Client: My target is a defensin-like protein from Medicago truncatula, possibly just one domain of it.
Target sequence: MANHISNCINLLVILATFASVQLTVEGGQCSEIVNRCQGIRCADICNVLHGKSGLGSFCDEFDACTCLFNQDPSSTNVCIIGAGACGNCDLACCNARCGHQFNGVGACVPNPGTVDRCVCAYKS
Starting minibinder: MSKKMRKMLEELEKQVEEIEEYNDSITKETVKEKLPEFEKRKEEFNENLQEYLKGFNMYDQEAFVRTEMVKYRYYDLWNAYLNLLDEAEQ

The two are predicted to dock like this:
């Protein structure tokens, strides 16, 4: 009887990947920041890293090449995604963003030559 | 951070320094012939990174920041190698 619910969840994950950048925590969906986007083909690097598990990639305005991918819902691997800059947003501000958007925690990570990045860690 | 996890992170940071030193001598003329050794260093780093990440504690701010910084340096070196390889093929 629970198989109908599981199929609906799988369909939702597929539709979210296909349709949009909705990056809320979905069962099995995860993310990783791999570098700046300048001078790199973000999709190519993400494909090398995640292969068949890959769900796509994007580059945000803060120069974060971000891979989206599936992982086993039982996985304990931490997922990583950007939540903007830390400029006027200190650690407490970044942590609040990550808690609100991803039910995670944040850190302000140094970014040489520019403002620190607000980076979120969460579990999928 | 546990002693074990701190040691593993320090080993990742050392590996990145070693890859950077290796890359310092690479030129457009040598980048193709040096690629197999770079790929070997890349694969070794990735294996060690995945093992370290099994015990990664996202609530440890030192670990979180240092882990993201070492990953950034690593991917930056990989990207630099690929750009040089592209230039060599033009």
């Amino acid at each position: 009887m629970a198989n109908h619910i599981s199929n609906c969840i799988n369909l939702l994950v597929i539709l979210a990947t296909f349709a949009s950048v909705q990056l809320t925590v979905e069962g099995g969906q995860c993310s990783e920041i791999v570098n700046r986007c300048q001078g790199i083909r973000c999709a190519d690097i993400c494909n090398v890293l995640h292969g068949k598990s890959g769900l796509g990639s994007f580059c945000d305005e803060f120069d974060a090449c971000t891979c989206l991918f599936n992982q086993d819902p039982s996985s304990t691997n931490v997922c990583i995604i950007g939540a903007g800059a830390c400029g006027n947003c200190d650690l407490a501000c970044c942590n609040a963003r990550c808690g609100h958007q991803f039910n995670g925690v944040g850190a302000c990570v140094p970014n040489p030559g520019t403002v620190d990045r607000c980076v979120c860690a969460y579990k999928s | 951070m546990s002693k074990k996890m701190r040691k593993m992170l320090e080993e990742l940071e050392k590996q990145v320094e070693e890859i950077e030193e290796y890359n310092d001598s690479i030129t457009k003329e040598t980048v193709k012939e040096k690629l197999p050794e770079f790929e070997k260093r890349k694969e070794e780093f990735n294996e060690n990174l995945q093992e370290y990440l099994k015990g990664f504690n996202m609530y440890d701010q030192e670990a979180f920041v240092r882990t993201e910084m070492v990953k950034y340096r690593y991917y930056d070196l990989w990207n630099a190698y690929l750009n040089l390889l592209d230039e060599a093929e033009q």
What is the site like?

Consultant: It has a hydrophobic patch, including Val78, Val105, Ala107 and Ala121, and a more polar stretch from Glu32 to Arg41. The binder meets it with its third helix and the preceding loop. All structures and outcomes here are model predictions, so experiments might show different effects on binding.

Client: What does p.Phe64Glu do, early in that helix?

Consultant: Computed binding goes down. Phe64 covers the target's Ile80, Val105 to Ala107 and Val119 to Ala121, while glutamate touches only Ala107. A charge probably suits this greasy surface poorly.

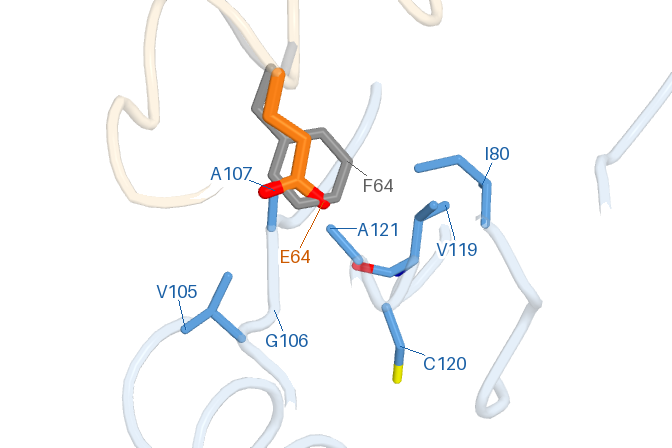
The p.Phe64Glu swap near target Val105, Ala107 and Ala121, with the old side chain gray, the new orange and target residues blue. Here and below, any dashes link polar atoms that lie close in one sampled model; only those that persist from model to model count as bonds in the text.

Client: And p.Phe56Met, in the loop?

Consultant: Predicted binding is about the same, so the starting design remains the incumbent, our running best. Both side chains rest against target Val78, suggesting that this contact needs no ring.

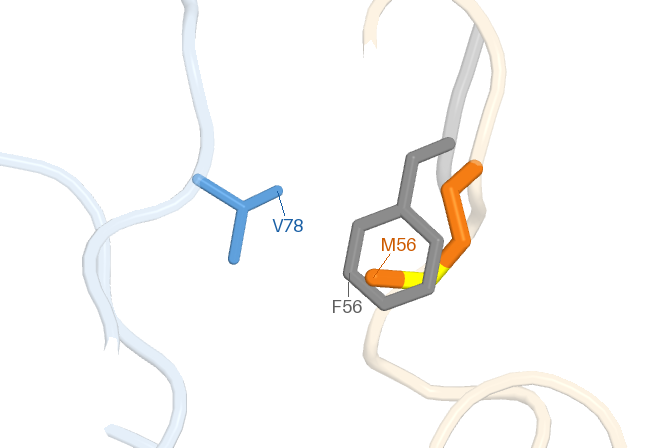
The p.Phe56Met swap beside target Val78.

Client: What about p.Glu68Ile, further along the helix?

Consultant: It is disfavored by the calculation. Isoleucine keeps glutamate's contacts with target Ile80 and Val109 and adds Val119, so contacts don't explain the loss. Perhaps this position prefers a polar tip.

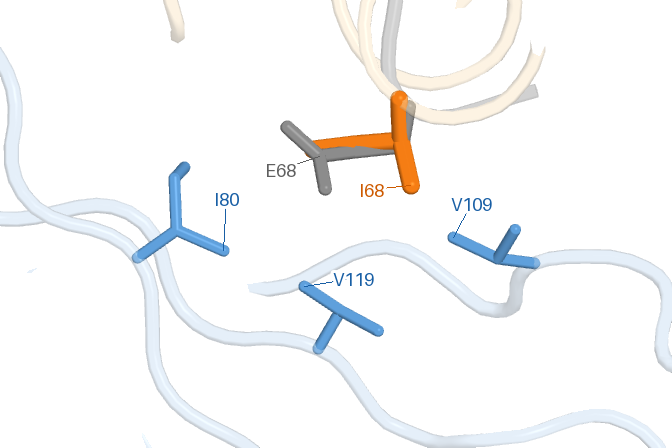
The p.Glu68Ile swap with target Ile80, Val109 and Val119.

Client: How does p.Phe64Met fare?

Consultant: Computed binding holds level. Methionine reaches only Ala107 and Ala121 of the patch under Phe64. Given glutamate's result, staying hydrophobic may matter more than covering everything.

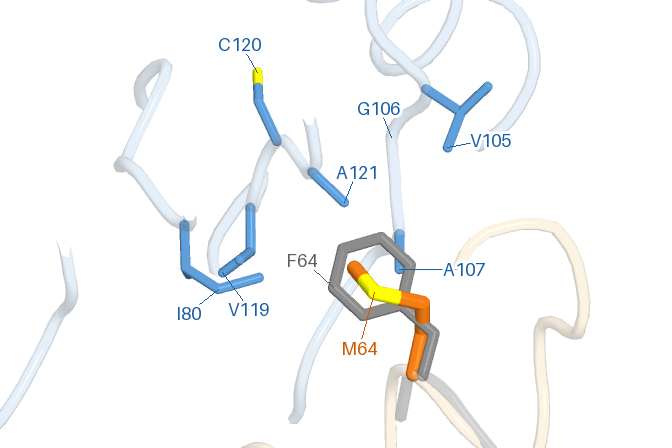
The p.Phe64Met swap near target Ala107 and Ala121.

Client: Suppose p.Gln61Ala and p.Asn79Ile come together, far apart on the helix?

Consultant: That is a large predicted loss. Alanine gives up Gln61's contact with target Leu91 and its hydrogen bond to the Gly106 backbone. Position 79 trades target Ile40 for Asn35 and Ile45. The missing bond is a plausible cause, but neither swap is isolated.

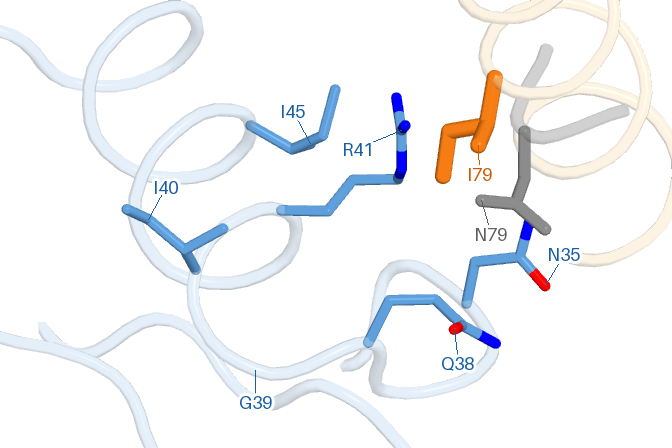
The p.Asn79Ile swap among target Asn35, Ile40 and Ile45.

Client: What happens with p.Tyr72Lys, mid-helix?

Consultant: The calculation has no real preference. Tyr72 hydrogen-bonds to target Arg36 and, through backbone, to Asn35, whereas lysine merely touches Asn35. Those bonds appear dispensable.

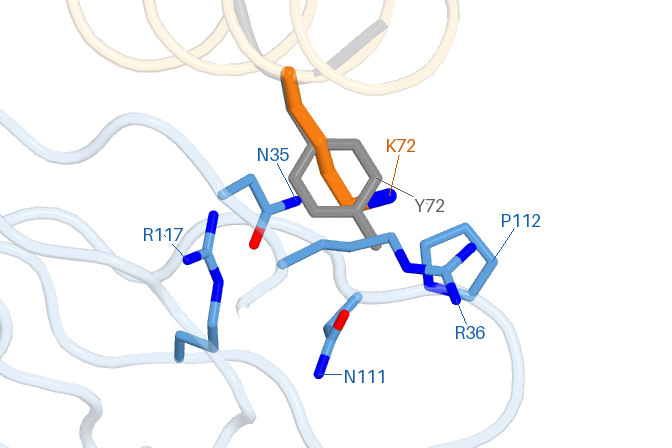
The p.Tyr72Lys swap beside target Asn35 and Arg36.

Client: How about p.Glu68Gln with p.Leu82Phe, toward the helix's end?

Consultant: This candidate is expected to be a stronger binder and becomes the incumbent. Gln68 keeps target Val109 and exchanges Ile80 for Val119. Leu82 only grazes target Ile45, and Phe82 finds no steady partner. Binder Tyr72 and Tyr75 gain hydrogen bonds to Arg117 and the Ile33 backbone, respectively, though some other contacts go. Shedding a charge beside hydrophobic residues may help, but credit belongs to the pair.

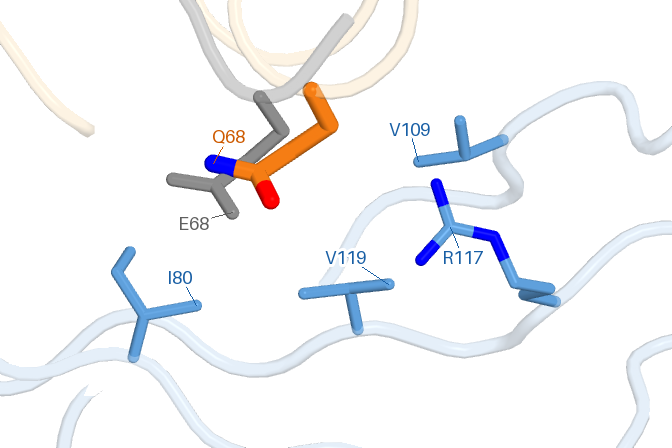
The p.Glu68Gln swap with target Ile80, Val109, Arg117 and Val119.

Client: On that background, what does p.Ala63Glu do?

Consultant: There is no appreciable predicted change, and the incumbent stays. Neither residue steadily touches the target. The binder shifts, exchanging some neighboring contacts for others.

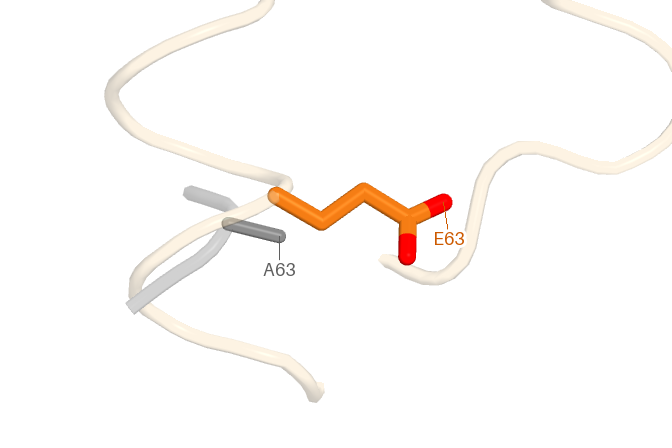
The p.Ala63Glu swap, with no target residue close enough to draw.

Client: And p.Phe64Trp with p.Trp78Ala, both on the helix?

Consultant: Computed binding goes down sharply. The binder has no reliably predicted placement, so new contacts can't be read. Tryptophan might crowd the patch that Phe64 fits, while Trp78 only brushes target Asn35 in the incumbent, but either swap could be responsible.

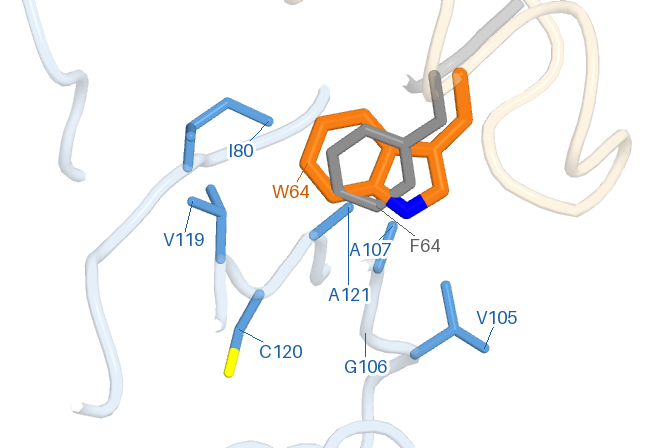
The p.Phe64Trp swap with target Val105, Ala107, Val119 and Ala121.

Client: What of p.Met69Asn, mid-helix?

Consultant: Expect a weaker binder. Met69 lies against target Pro110, and the shorter, polar asparagine holds no contact. The proline ring likely needs a nonpolar partner with some reach.

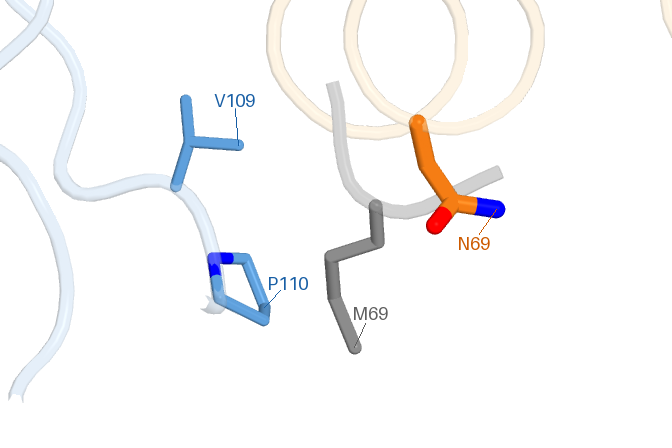
The p.Met69Asn swap near target Val109 and Pro110.

Client: What about the helix neighbors p.Tyr75Leu and p.Asp76Gly together?

Consultant: They are strongly disfavored by the calculation. Leucine still touches target Val34 and Asn35 but cannot make Tyr75's hydrogen bond to the Ile33 backbone. Glycine loses Asp76's salt bridge to target Arg36 and may loosen the helix. Their shares can't be separated.

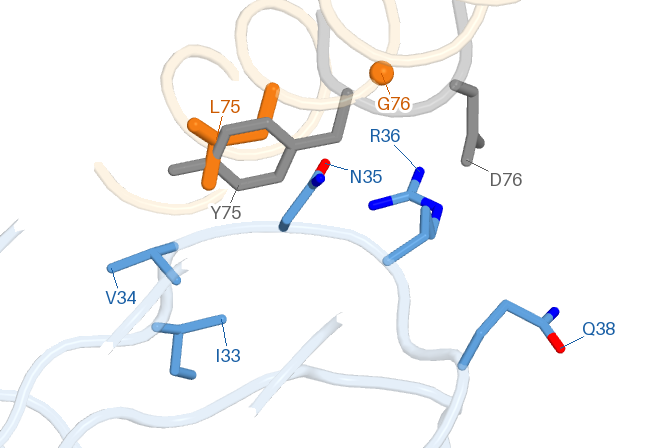
The p.Tyr75Leu and p.Asp76Gly swaps along target Ile33 to Arg36.

Client: And p.Gln61Phe with p.Phe64Asn?

Consultant: The predicted loss is large, and the binder's position becomes too uncertain to describe contacts. Phenylalanine can't reproduce Gln61's bond to target Gly106, and asparagine puts a polar group where Phe64 meets the hydrophobic patch. Both could contribute.

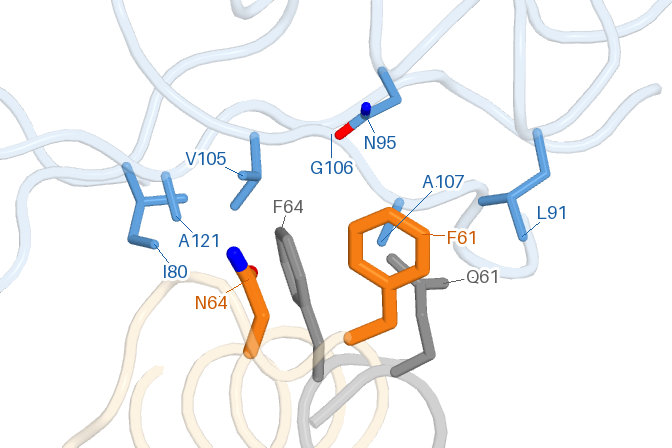
The p.Gln61Phe and p.Phe64Asn swaps near target Leu91, Val105 and Gly106.

Client: What if p.Gln61Phe comes with p.Met58Val, in the loop?

Consultant: Computed binding goes down. Valine retains target Val78, Val105 and Ala121 but lacks methionine's reach to Tyr122 and Lys123. Phe61 keeps Leu91 without the Gly106 bond, and the binder shifts. Either lost interaction might matter.

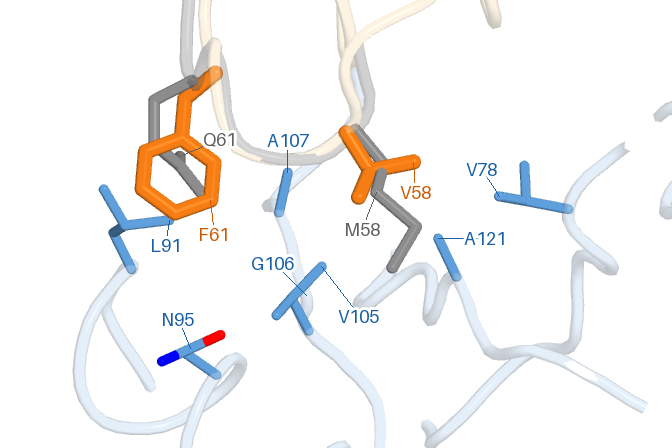
The p.Met58Val and p.Gln61Phe swaps near target Val78, Leu91 and Gly106.

Client: How do p.Gln61Trp and p.Tyr72Phe fare together?

Consultant: The pair is expected to be a weaker binder. Trp61 touches target Leu91 and Ala107 but lacks the Gly106 bond. Phe72, without a hydroxyl, loses the Arg117 bond and meets Ile33, Asn35 and Val109 as the binder moves. Since position 72 tolerates lysine in the starting design, I suspect position 61, though that is an inference.

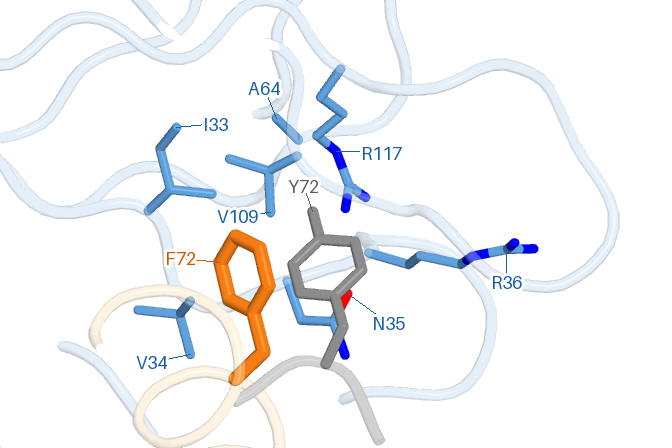
The p.Tyr72Phe swap among target Ile33, Asn35, Val109 and Arg117.

Client: What does p.Leu85Lys do, near the helix's end?

Consultant: It is favored by the calculation and joins the incumbent. Neither residue has a steady target contact, so the effect looks indirect. The binder repositions: Gln68 hydrogen-bonds to target Glu32 and the Ile33 backbone, and Met69 gains Val109, while Tyr72 releases Arg36 and Arg117. The contacts don't reveal why lysine prompts this.

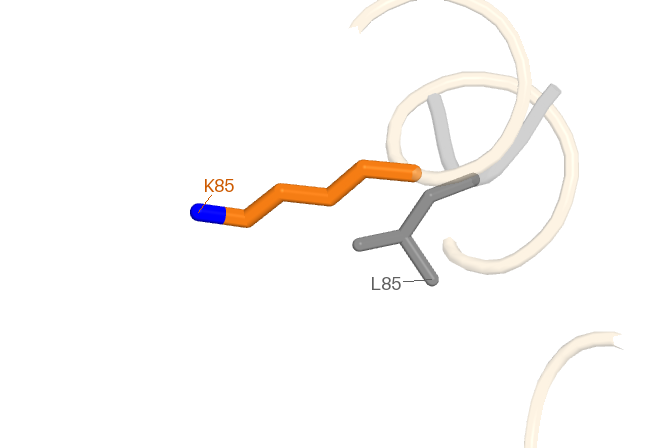
The p.Leu85Lys swap, with the old binder laid onto the new pose and no target residue close enough to draw.

Client: From there, what about p.Asn79Glu?

Consultant: Computed binding is essentially unchanged, so Asn79 stays. Both residues touch target Ile40 and hydrogen-bond to the Arg41 backbone. Glutamate adds a salt bridge to Arg41, but binder Phe82 loses a backbone hydrogen bond with that arginine, perhaps cancelling the benefit.

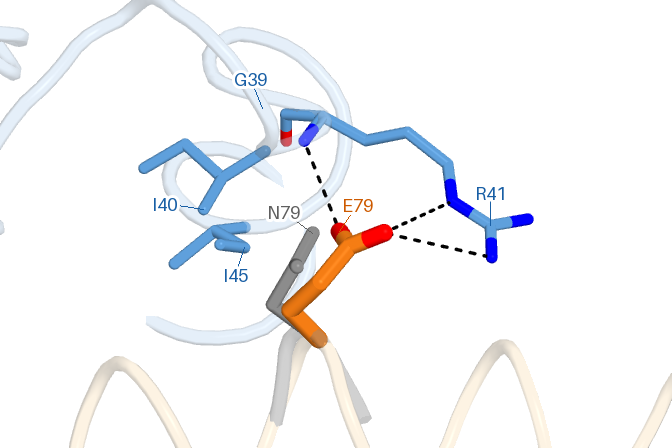
The p.Asn79Glu swap beside target Ile40 and Arg41.

Client: And p.Asp86Ser, near the helix's end?

Consultant: This is expected to be a much weaker binder. Asp86 forms a salt bridge with target Arg41, while serine has no lasting contact. Gln68's bonds to Glu32 and Ile33 also vanish, suggesting that the bridge holds the whole helix in position.

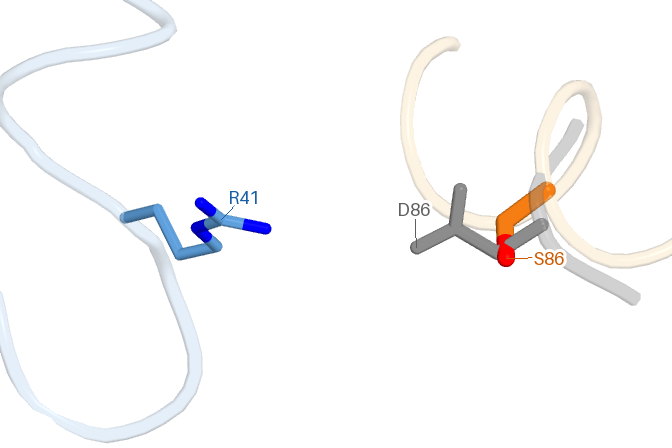
The p.Asp86Ser swap beside target Arg41.

Client: Which design comes out best overall?

Consultant: The one carrying p.Glu68Gln, p.Leu82Phe and p.Leu85Lys, a predicted gain over the start with a confidently modelled interface. In its pose, Phe82 now nestles against target Arg41, Asp44, Ile45 and Val48.
Final sequence: MSKKMRKMLEELEKQVEEIEEYNDSITKETVKEKLPEFEKRKEEFNENLQEYLKGFNMYDQEAFVRTQMVKYRYYDLWNAYFNLKDEAEQ

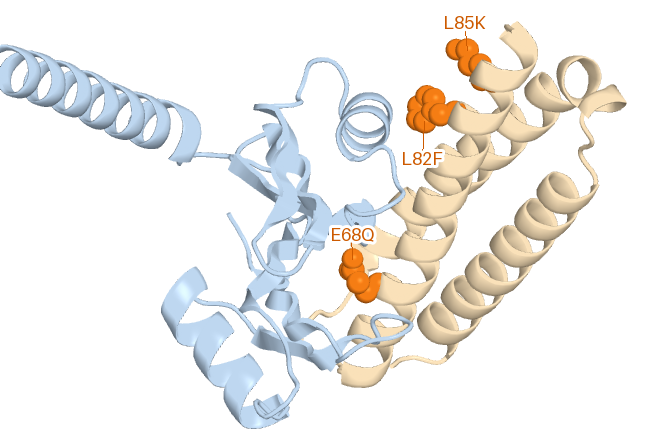
The final complex, with the target pale blue, the binder pale orange and side chains that differ from the start as orange spheres.

Client: So what does this target want from a binder?

Consultant: The predictions favor a helix with hydrophobic contacts at one end and a charge pair at the other. Binder position 64 wants phenylalanine or methionine over the target's Ala107 and Ala121, and Met69 suits Pro110. At the far end, Asp86 pairs with target Arg41, and Lys85 helps without steady contact.

With less certainty, because their swaps come in pairs, the predictions favor Gln61 bonding to the Gly106 backbone, a long Met58, Gln68 alongside Phe82, Tyr75 against the strand around Val34, and Asp76 opposite Arg36. Positions 56, 63, 72 and 79 each tolerate a replacement.

They argue against glutamate at 64, isoleucine at 68, a short polar residue at 69 and removing the acid at 86. Extra contacts alone don't guarantee a predicted gain.